A helical minibinder on a HIT domain-containing protein

The surface that the binder covered lay on a HIT domain-containing protein from Alphaproteobacteria. It comprised a short helix near the amino terminus, neighbouring strand residues and several loops, and offered a mixture of nonpolar side chains and polar groups. All structures and all gains, losses and neutral effects described here were computed, not measured.

Target sequence: MTDFAVDPVITSLTHQLADWPLSRVFLYNDARYQWGLLVPRRSGVIEMCDLDAADQAQMMSEIVKLSKIVRTLPGVEKINVGNLGNMVPQLHVHVVGRRKGDPAWPGPVWGHSDPLAWPKPDESPLALALKQG

Starting binder sequence: SSKEMRERLRERFKEIIKRFGPYAEEFFASEDGRELIERFLDIVEKHGLRDEEAVVELFEKLVYVWYQFRFNRKLAIDAMSKYLEELDRQLAQ

A model of the two together, with the target as the first chain:
């Protein structure tokens, strides 16, 4: 039996916030954005199409739930949702709060660097919102 | 031998680093960068990893972590250290 494990790259770039019914929820370590990340707790899953139908539905519901939460956070005017995986094949979905004039605007945040670490990730707006609900 | 494998890996790592550009080359040639490479190689040896292609892939992930935070040296080093600690922990299973 192979236990579920999060790719060490993801662990190194994020702070773990919660376990939802399917996904482990993370805060990406860039305080310039309200940036969450979901990893479904299923071993060996690379692509969304590797999930069965029930897990696909659950994954979408959790992406939507996180999007609604992020949209309520300070400064968020728009949501970007993305699944890339070129360097980290394990399925993970980004949910990023955006606003006009944010550092990467109007481009995507992926590949845009100069991050600012969260000094207290457990006190981030996303972390606090997840504790309340 | 493990010593010969380690030296072959260092040569391959130089090629990976080169693909990330001259700032990557500069960082990984520094004392901090060399120390991180040796920590990675210590983990490889500790766990008896012999598949050089798999090892190279794991090293490329280490460089990718640096790349994500490359403009903030302290943050990059902290993230790379977290990567190594988690890798070590997972390989011990």
């Amino acid at each position: 039996m192979t236990d579920f494990a999060v790719d060490p790259v993801i662990t190194s770039l994020t702070h773990q916030l919660a376990d939802w019914p399917l996904s482990r929820v993370f805060l990406y370590n860039d305080a310039r954005y309200q940036w969450g990340l979901l990893v479904p707790r299923r071993s060996g899953v690379i692509e969304m199409c590797d999930l069965d139908a029930a897990d696909q539905a659950q994954m979408m519901s959790e992406i939507v739930k996180l999007s609604k939460i992020v949209r309520t956070l300070p400064g968020v005017e728009k949501i970007n949702v993305g699944n890339l995986g070129n360097m980290v094949p394990q399925l993970h979905v980004h949910v990023v709060g955006r606003r006009k004039g944010d550092p990467a605007w109007p481009g995507p945040v992926w590949g845009h660097s100069d991050p600012l670490a969260w000094p207290k990730p457990d006190e981030s707006p996303l972390a606090l919102a997840l504790k309340q609900g | 031998s493990s010593k010969e494998m380690r030296e072959r890996l260092r040569e391959r790592f130089k090629e990976i680093i080169k693909r990330f550009g001259p700032y990557a080359e500069e960082f990984f040639a520094s004392e901090d960068g060399r120390e991180l490479i040796e920590r990675f190689l210590d983990i490889v040896e500790k766990h008896g990893l012999r598949d050089e292609e798999a090892v190279v892939e794991l090293f490329e992930k280490l460089v990718y972590v640096w790349y994500q935070f490359r403009f903030n040296r302290k943050l990059a080093i902290d993230a790379m250290s977290k990567y190594l600690e988690e890798l070590d922990r997972q390989l011990a299973q």

The binder's fourth and fifth helices lay against the target's P8, V9, S12 and L13, and the loop joining them reached the target's S113 and D114. Each step changed the binder and was compared with the parent, the best design up to that point.

The first step was E60->Y, at a fourth-helix glutamate that rested against the target's M87. On a quick pass, predicted binding fell sharply. No reliable pose emerged, leaving the cause uncertain, although an aromatic ring may have been hard to accommodate there.

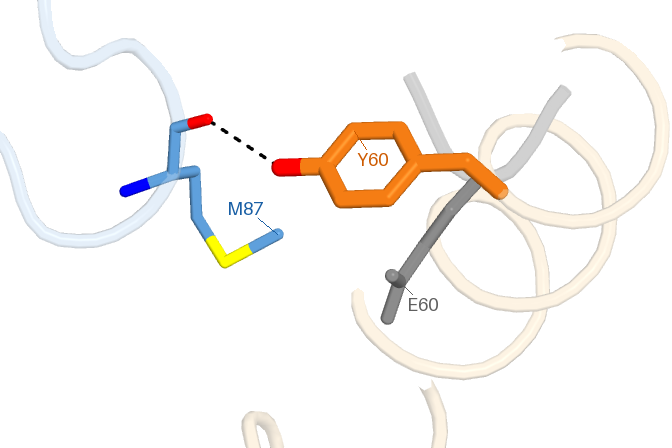
E60->Y beside the target's M87, with the old side chain gray, the new one orange and target residues blue. Each close-up shows one of several predicted models, with close polar atoms joined by dashes; some don't hold up in repeat predictions, and the text doesn't count them.

F71->G removed a ring from the connecting loop, where it had lain against the target's S113 and D114. For this binder, predicted association was strongly favored over the parent. The glycine only grazed those residues, but the binder's R70 now hydrogen-bonded to the backbone of target G111 and lay against S113, while binder F69 reached target N29. Less bulk and a freer backbone probably let the loop settle against the target. This variant became the parent.

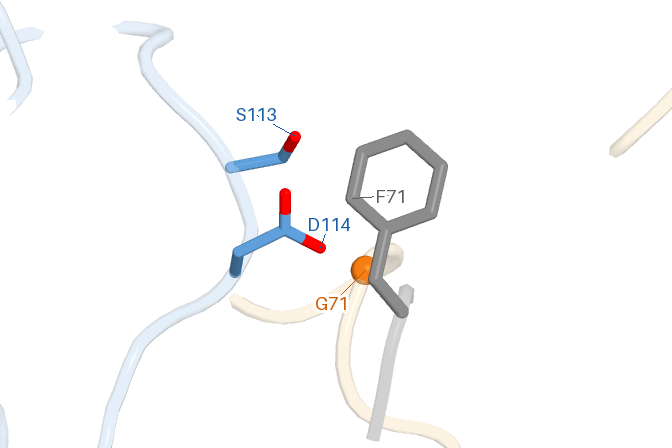
F71->G near the target's S113 and D114.

F69->R changed the end of the fourth helix, where the phenylalanine touched the target's L13, Y28, N29 and P115. The variant's predicted affinity decreased greatly, and it could not be placed with confidence. In this parent, a flexible, charged side chain may have been a poor substitute for a ring among largely nonpolar neighbours.

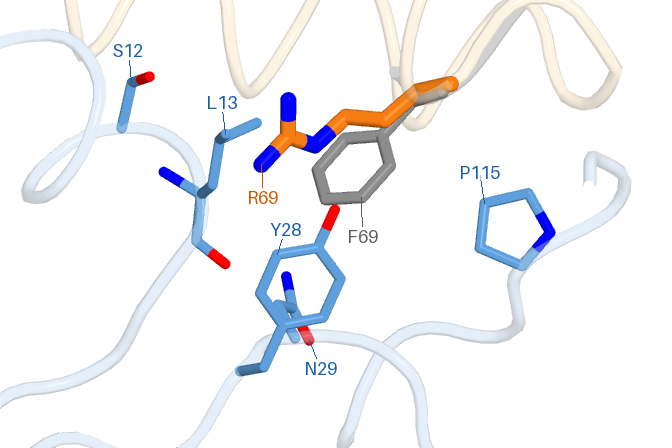
F69->R, overlaid on the earlier pose, with the target's L13, Y28, N29 and P115.

R70->K shortened the loop residue that bonded to the backbone of target G111 and leaned on S113. Introduced into this binder, it was a neutral change for predicted binding. Lysine kept the S113 contact without the hydrogen bond, suggesting that the bond itself contributed little. The parent stayed.

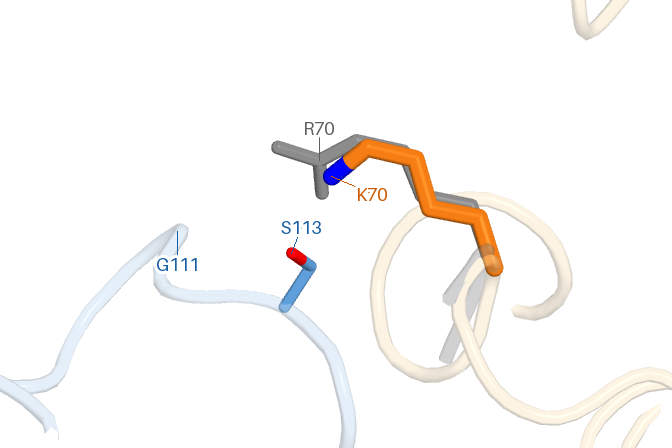
R70->K beside the target's G111 and S113.

K82->L replaced a fifth-helix lysine that touched the target's T11 and S12 and hydrogen-bonded to the backbone of T11 and T14. When evaluated, it neither helped nor hurt modelled binding, and it was not kept. Leucine retained only the S12 contact, while binder Q68 gained a hydrogen bond to target Y28. The lysine's bonds appeared dispensable, perhaps because water competed for the same groups.

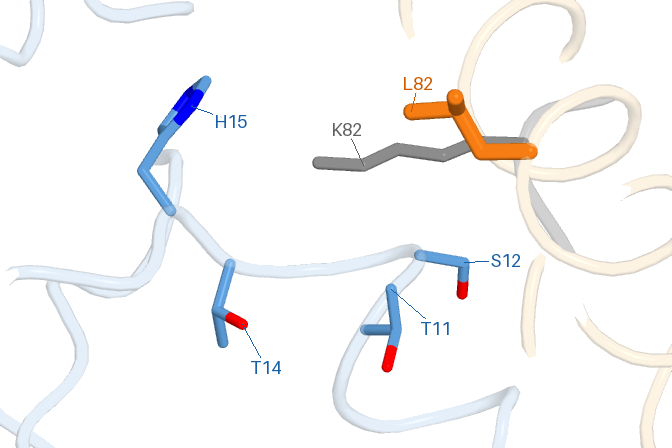
K82->L near the target's T11, S12, T14 and H15.

W66->Q + Q68->M + F69->R altered the fourth helix. W66 had no lasting target contact, Q68 touched the target's L13, and F69 lay among L13, Y28, N29 and P115. A first look at the prediction showed a clear gain in binding, and this design became the parent. Q66 remained off the interface, while M68 touched target L13 and G111. R69 lay against L13, Y28 and P115 and hydrogen-bonded to Y28 and the backbone of N29. The binder's R70 also gained a backbone-to-backbone hydrogen bond with target D114.

Methionine plausibly suited the nonpolar L13, and arginine could offer both a hydrocarbon stem and a polar tip. Since F69->R alone had fared badly, its effect seemed to depend on its neighbours, and no single change could be credited.

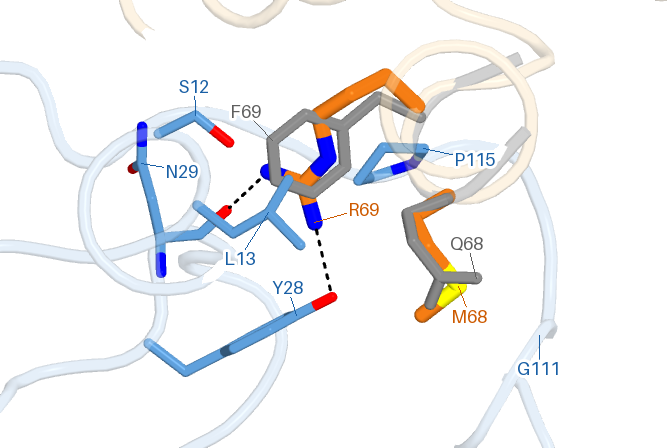
F69->R and Q68->M with the target's L13, Y28, N29, G111 and P115.

G48->K + V55->I + K82->R changed two positions without steady target contacts, along with the lysine that in this parent touched target S12. Predicted association was on par with the parent, which was retained. R82 hydrogen-bonded to the backbone of target T11, S12 and T14, while binder N72 stopped packing against target P115. As with leucine, the bonding at position 82 seemed to matter little.

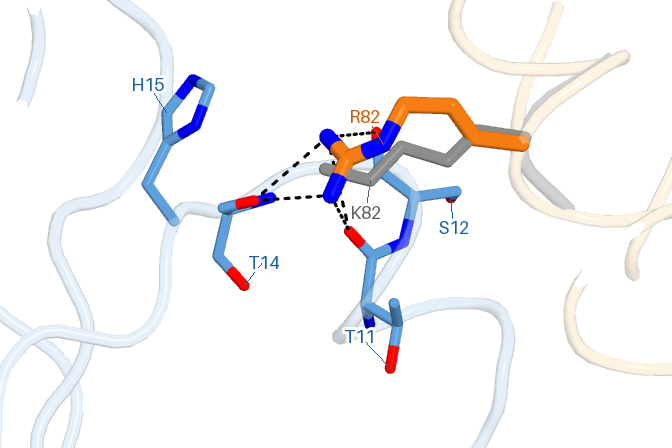
K82->R near the target's T11, S12, T14 and H15.

A92->S changed a residue at the end of the fifth helix that made no persistent target contact. The variant's predicted affinity was maintained. Serine likewise stayed clear of the target, which probably explained the indifference, and the change was set aside.

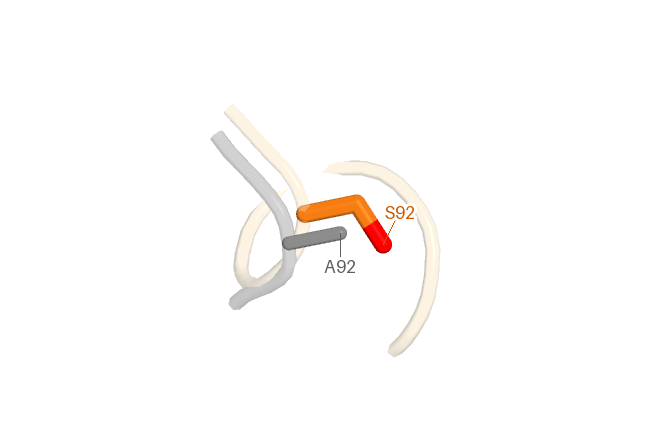
A92->S, with no target residue close enough to be drawn.

F20->W + R69->F + R70->K followed. F20, in the first helix, touched target M87, R69 held its site by target L13, Y28, N29 and P115, and R70 met target G111, S113 and D114. Together the changes were neutral for predicted binding and were not adopted. W20 and K70 kept their predecessors' contacts, and F69 covered the same site without hydrogen bonds. Binder Y67 took over from M68 in touching target G111. Arginine therefore seemed unnecessary at 69, and the earlier gain may have owed more to the changes at 66 or 68.

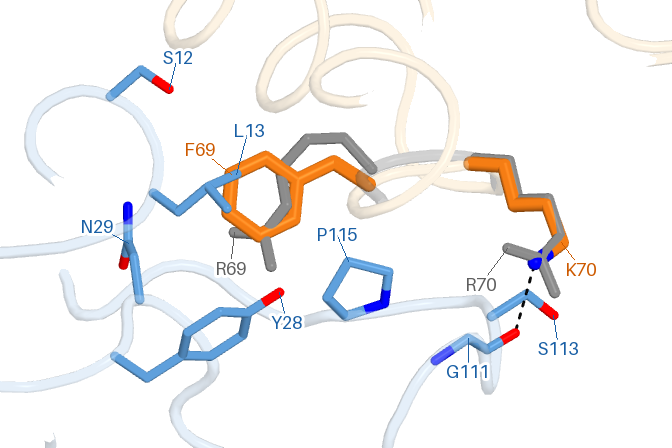
R69->F and R70->K with the target's L13, Y28, N29, G111, S113 and P115.

R69->D + G71->E + A79->P replaced the arginine beside target Y28, the glycine that brushed target D114, and a fifth-helix alanine that skimmed target S12 and L13. On evaluation, the set badly hurt modelled binding and gave no dependable pose. Added negative charge near D114, a short acid in a largely nonpolar site and a proline within a helix were all plausible causes that could not be separated.

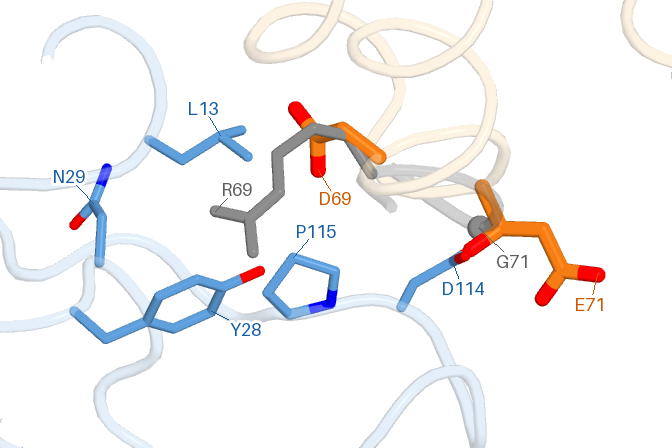
R69->D and G71->E near the target's L13, Y28, N29, D114 and P115.

R70->K was then tried alone in the current parent, where the arginine touched target S113 and bonded to the backbone of G111 and D114. A quick assessment predicted no real difference in binding. Lysine preserved all these contacts, as might be expected of a similar side chain at a site that relied partly on main-chain bonding. Arginine stayed.

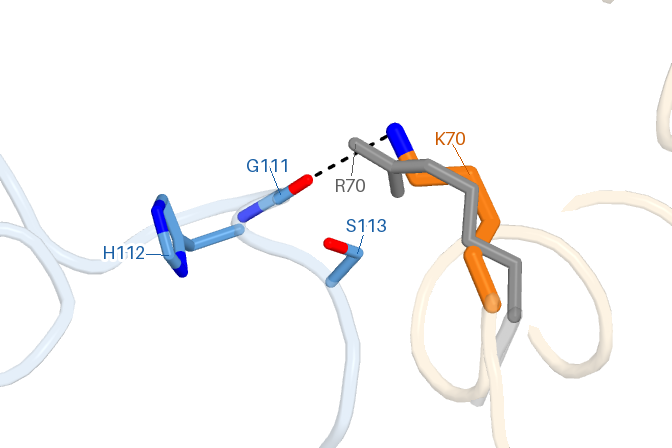
R70->K beside the target's G111, H112 and S113.

E45->A removed a charge from the third helix, at a residue with no steady target contact. Predicted association matched that of the parent, which was kept. Alanine also made no contact, and binder N72 again lost its packing against target P115, apparently at little cost.

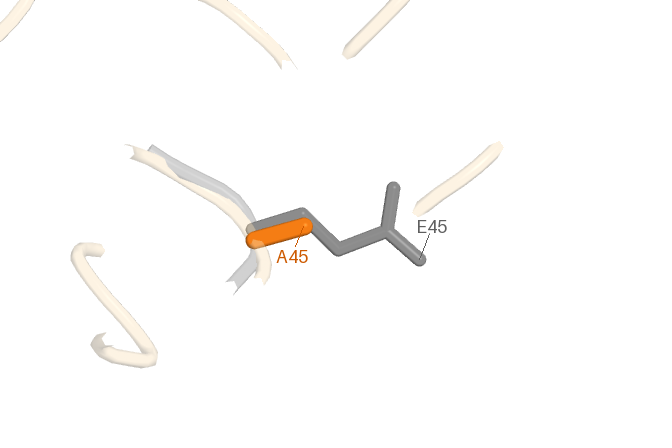
E45->A, with no target residue within drawing range.

E4->G changed a glutamate near the start of the first helix, away from the interface. The variant's computed affinity held level, and it was not carried forward. Glycine made no target contact either, and any loosening of the helix was probably too remote to matter.

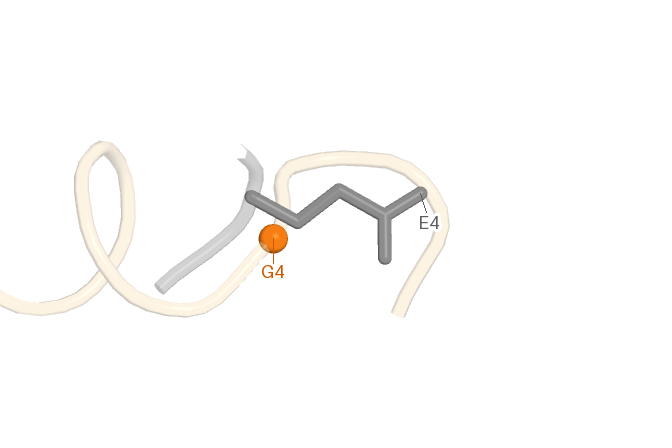
E4->G, with no target residue near enough to show.

R69->W + N72->L + A79->V replaced the arginine beside target Y28, a loop asparagine that touched target P115 and hydrogen-bonded to its backbone, and the alanine near target S12 and L13. The combination was a major setback for predicted binding, with no trustworthy pose. The larger side chains may have crowded the interface, and leucine could not have supplied the asparagine's side-chain hydrogen bonding, but the responsible change remained unknown.

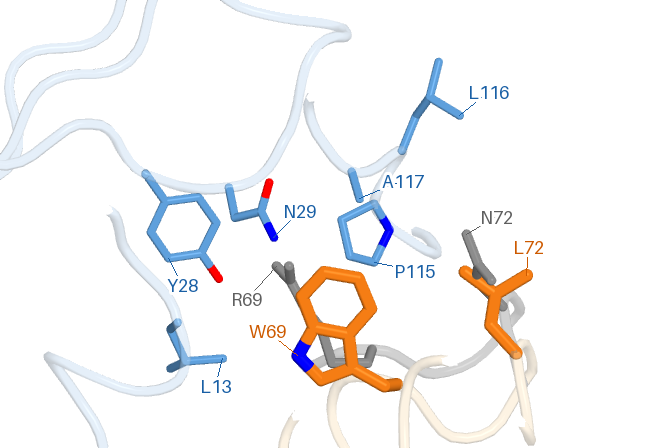
R69->W and N72->L near the target's L13, Y28, N29, P115, L116 and A117.

E60->L returned to the glutamate that rested on target M87. When evaluated, it hurt predicted binding severely. Leucine still touched M87, but binder Y64 lost contact with target V88, M68 with G111, and R69 its packing on Y28. Leucine beside methionine would ordinarily seem a good match. With tyrosine also disfavored, the glutamate's charge or shape may have helped position the helix, although its own contacts did not show how.

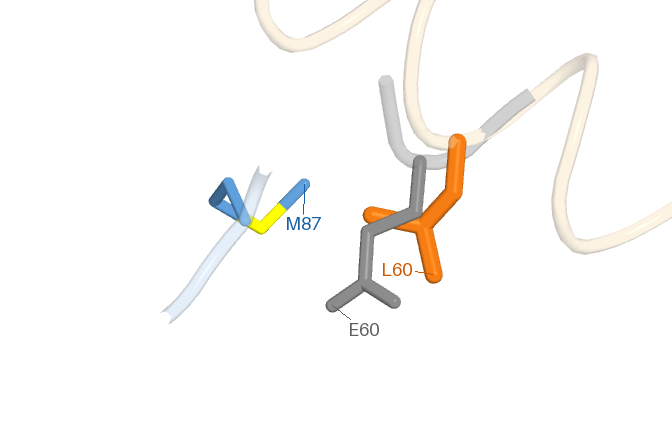
E60->L beside the target's M87.

R69->Y put a phenolic ring in place of the arginine that met target L13, Y28, N29 and P115. In a quick appraisal, predicted binding was plainly weaker. Tyrosine kept the packing and hydrogen-bonded to the backbone of L13 and N29, but the bond to Y28 disappeared, and binder V65 and M68 lost touch with target S12 and G111, respectively. Because phenylalanine had been tolerated, the ring itself was an unlikely cause. Accommodating the hydroxyl may have shifted the helix.

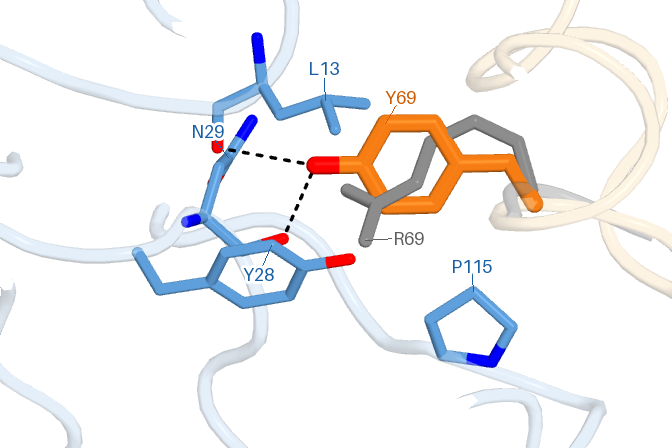
R69->Y with the target's L13, Y28, N29 and P115.

V65->I + R69->K + Y83->S changed a valine against target V9 and S12, the arginine beside target Y28, and a fifth-helix tyrosine against target P8 and V9. Predicted association was strongly disfavored relative to the parent, and no convincing pose was found. Losing the tyrosine's cover over P8 and V9 was one possible reason, but crowding by isoleucine or poorer bonding by lysine could also have contributed.

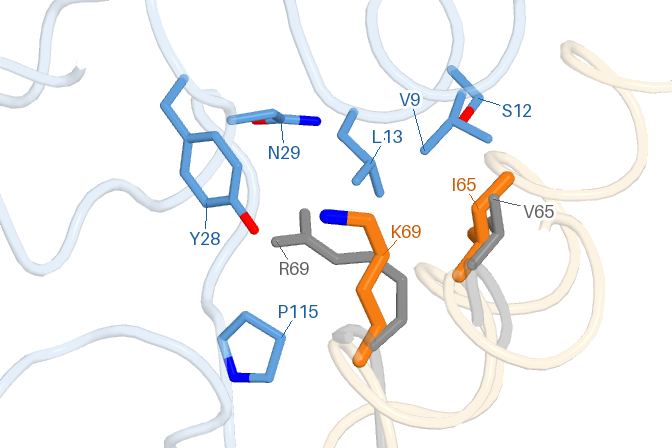
R69->K and V65->I, overlaid on the earlier pose, with the target's V9, S12, L13, Y28, N29 and P115.

The best design overall carried W66->Q + Q68->M + F69->R + F71->G. Its predicted binding was far better than that of the starting binder, and its interface was modelled with confidence.

Final binder sequence: SSKEMRERLRERFKEIIKRFGPYAEEFFASEDGRELIERFLDIVEKHGLRDEEAVVELFEKLVYVQYMRRGNRKLAIDAMSKYLEELDRQLAQ

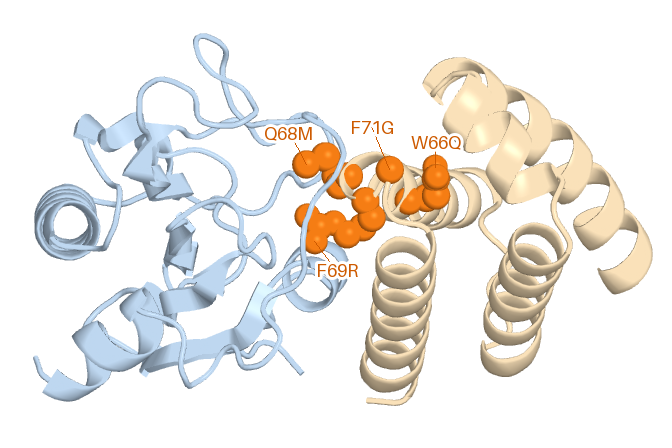
The whole final complex, with the target pale blue, the binder pale orange and side chains that differ from the start as orange spheres.

The predictions favored a binder that covered the target's P8, V9 and L13 with nonpolar side chains, here Y64, V65, M68 and Y83. Around them, binder K61 formed a salt bridge with target D7, Q90 bonded to the backbone of target V6, and L75 lay on target P115 and A117, although these roles were not tested individually. Along the target's loop from G111 to P115, the predictions favored glycine at binder position 71, arginine or lysine at 70, and a design retaining N72. Position 69 accepted phenylalanine, or arginine in the company of Q66 and M68, and position 60 did best with glutamate. Position 82 and the remote sites tried were permissive.

The predictions argued against tyrosine or leucine at 60, tyrosine at 69 and the original ring at 71. More tentatively, they discouraged acids at 69 and 71, added bulk at 69, 72 and 79, proline in the fifth helix and a small residue at 83, all tried only in combination. Overall, the models seemed to reward a close fit of helices and loop more than additional hydrogen bonds.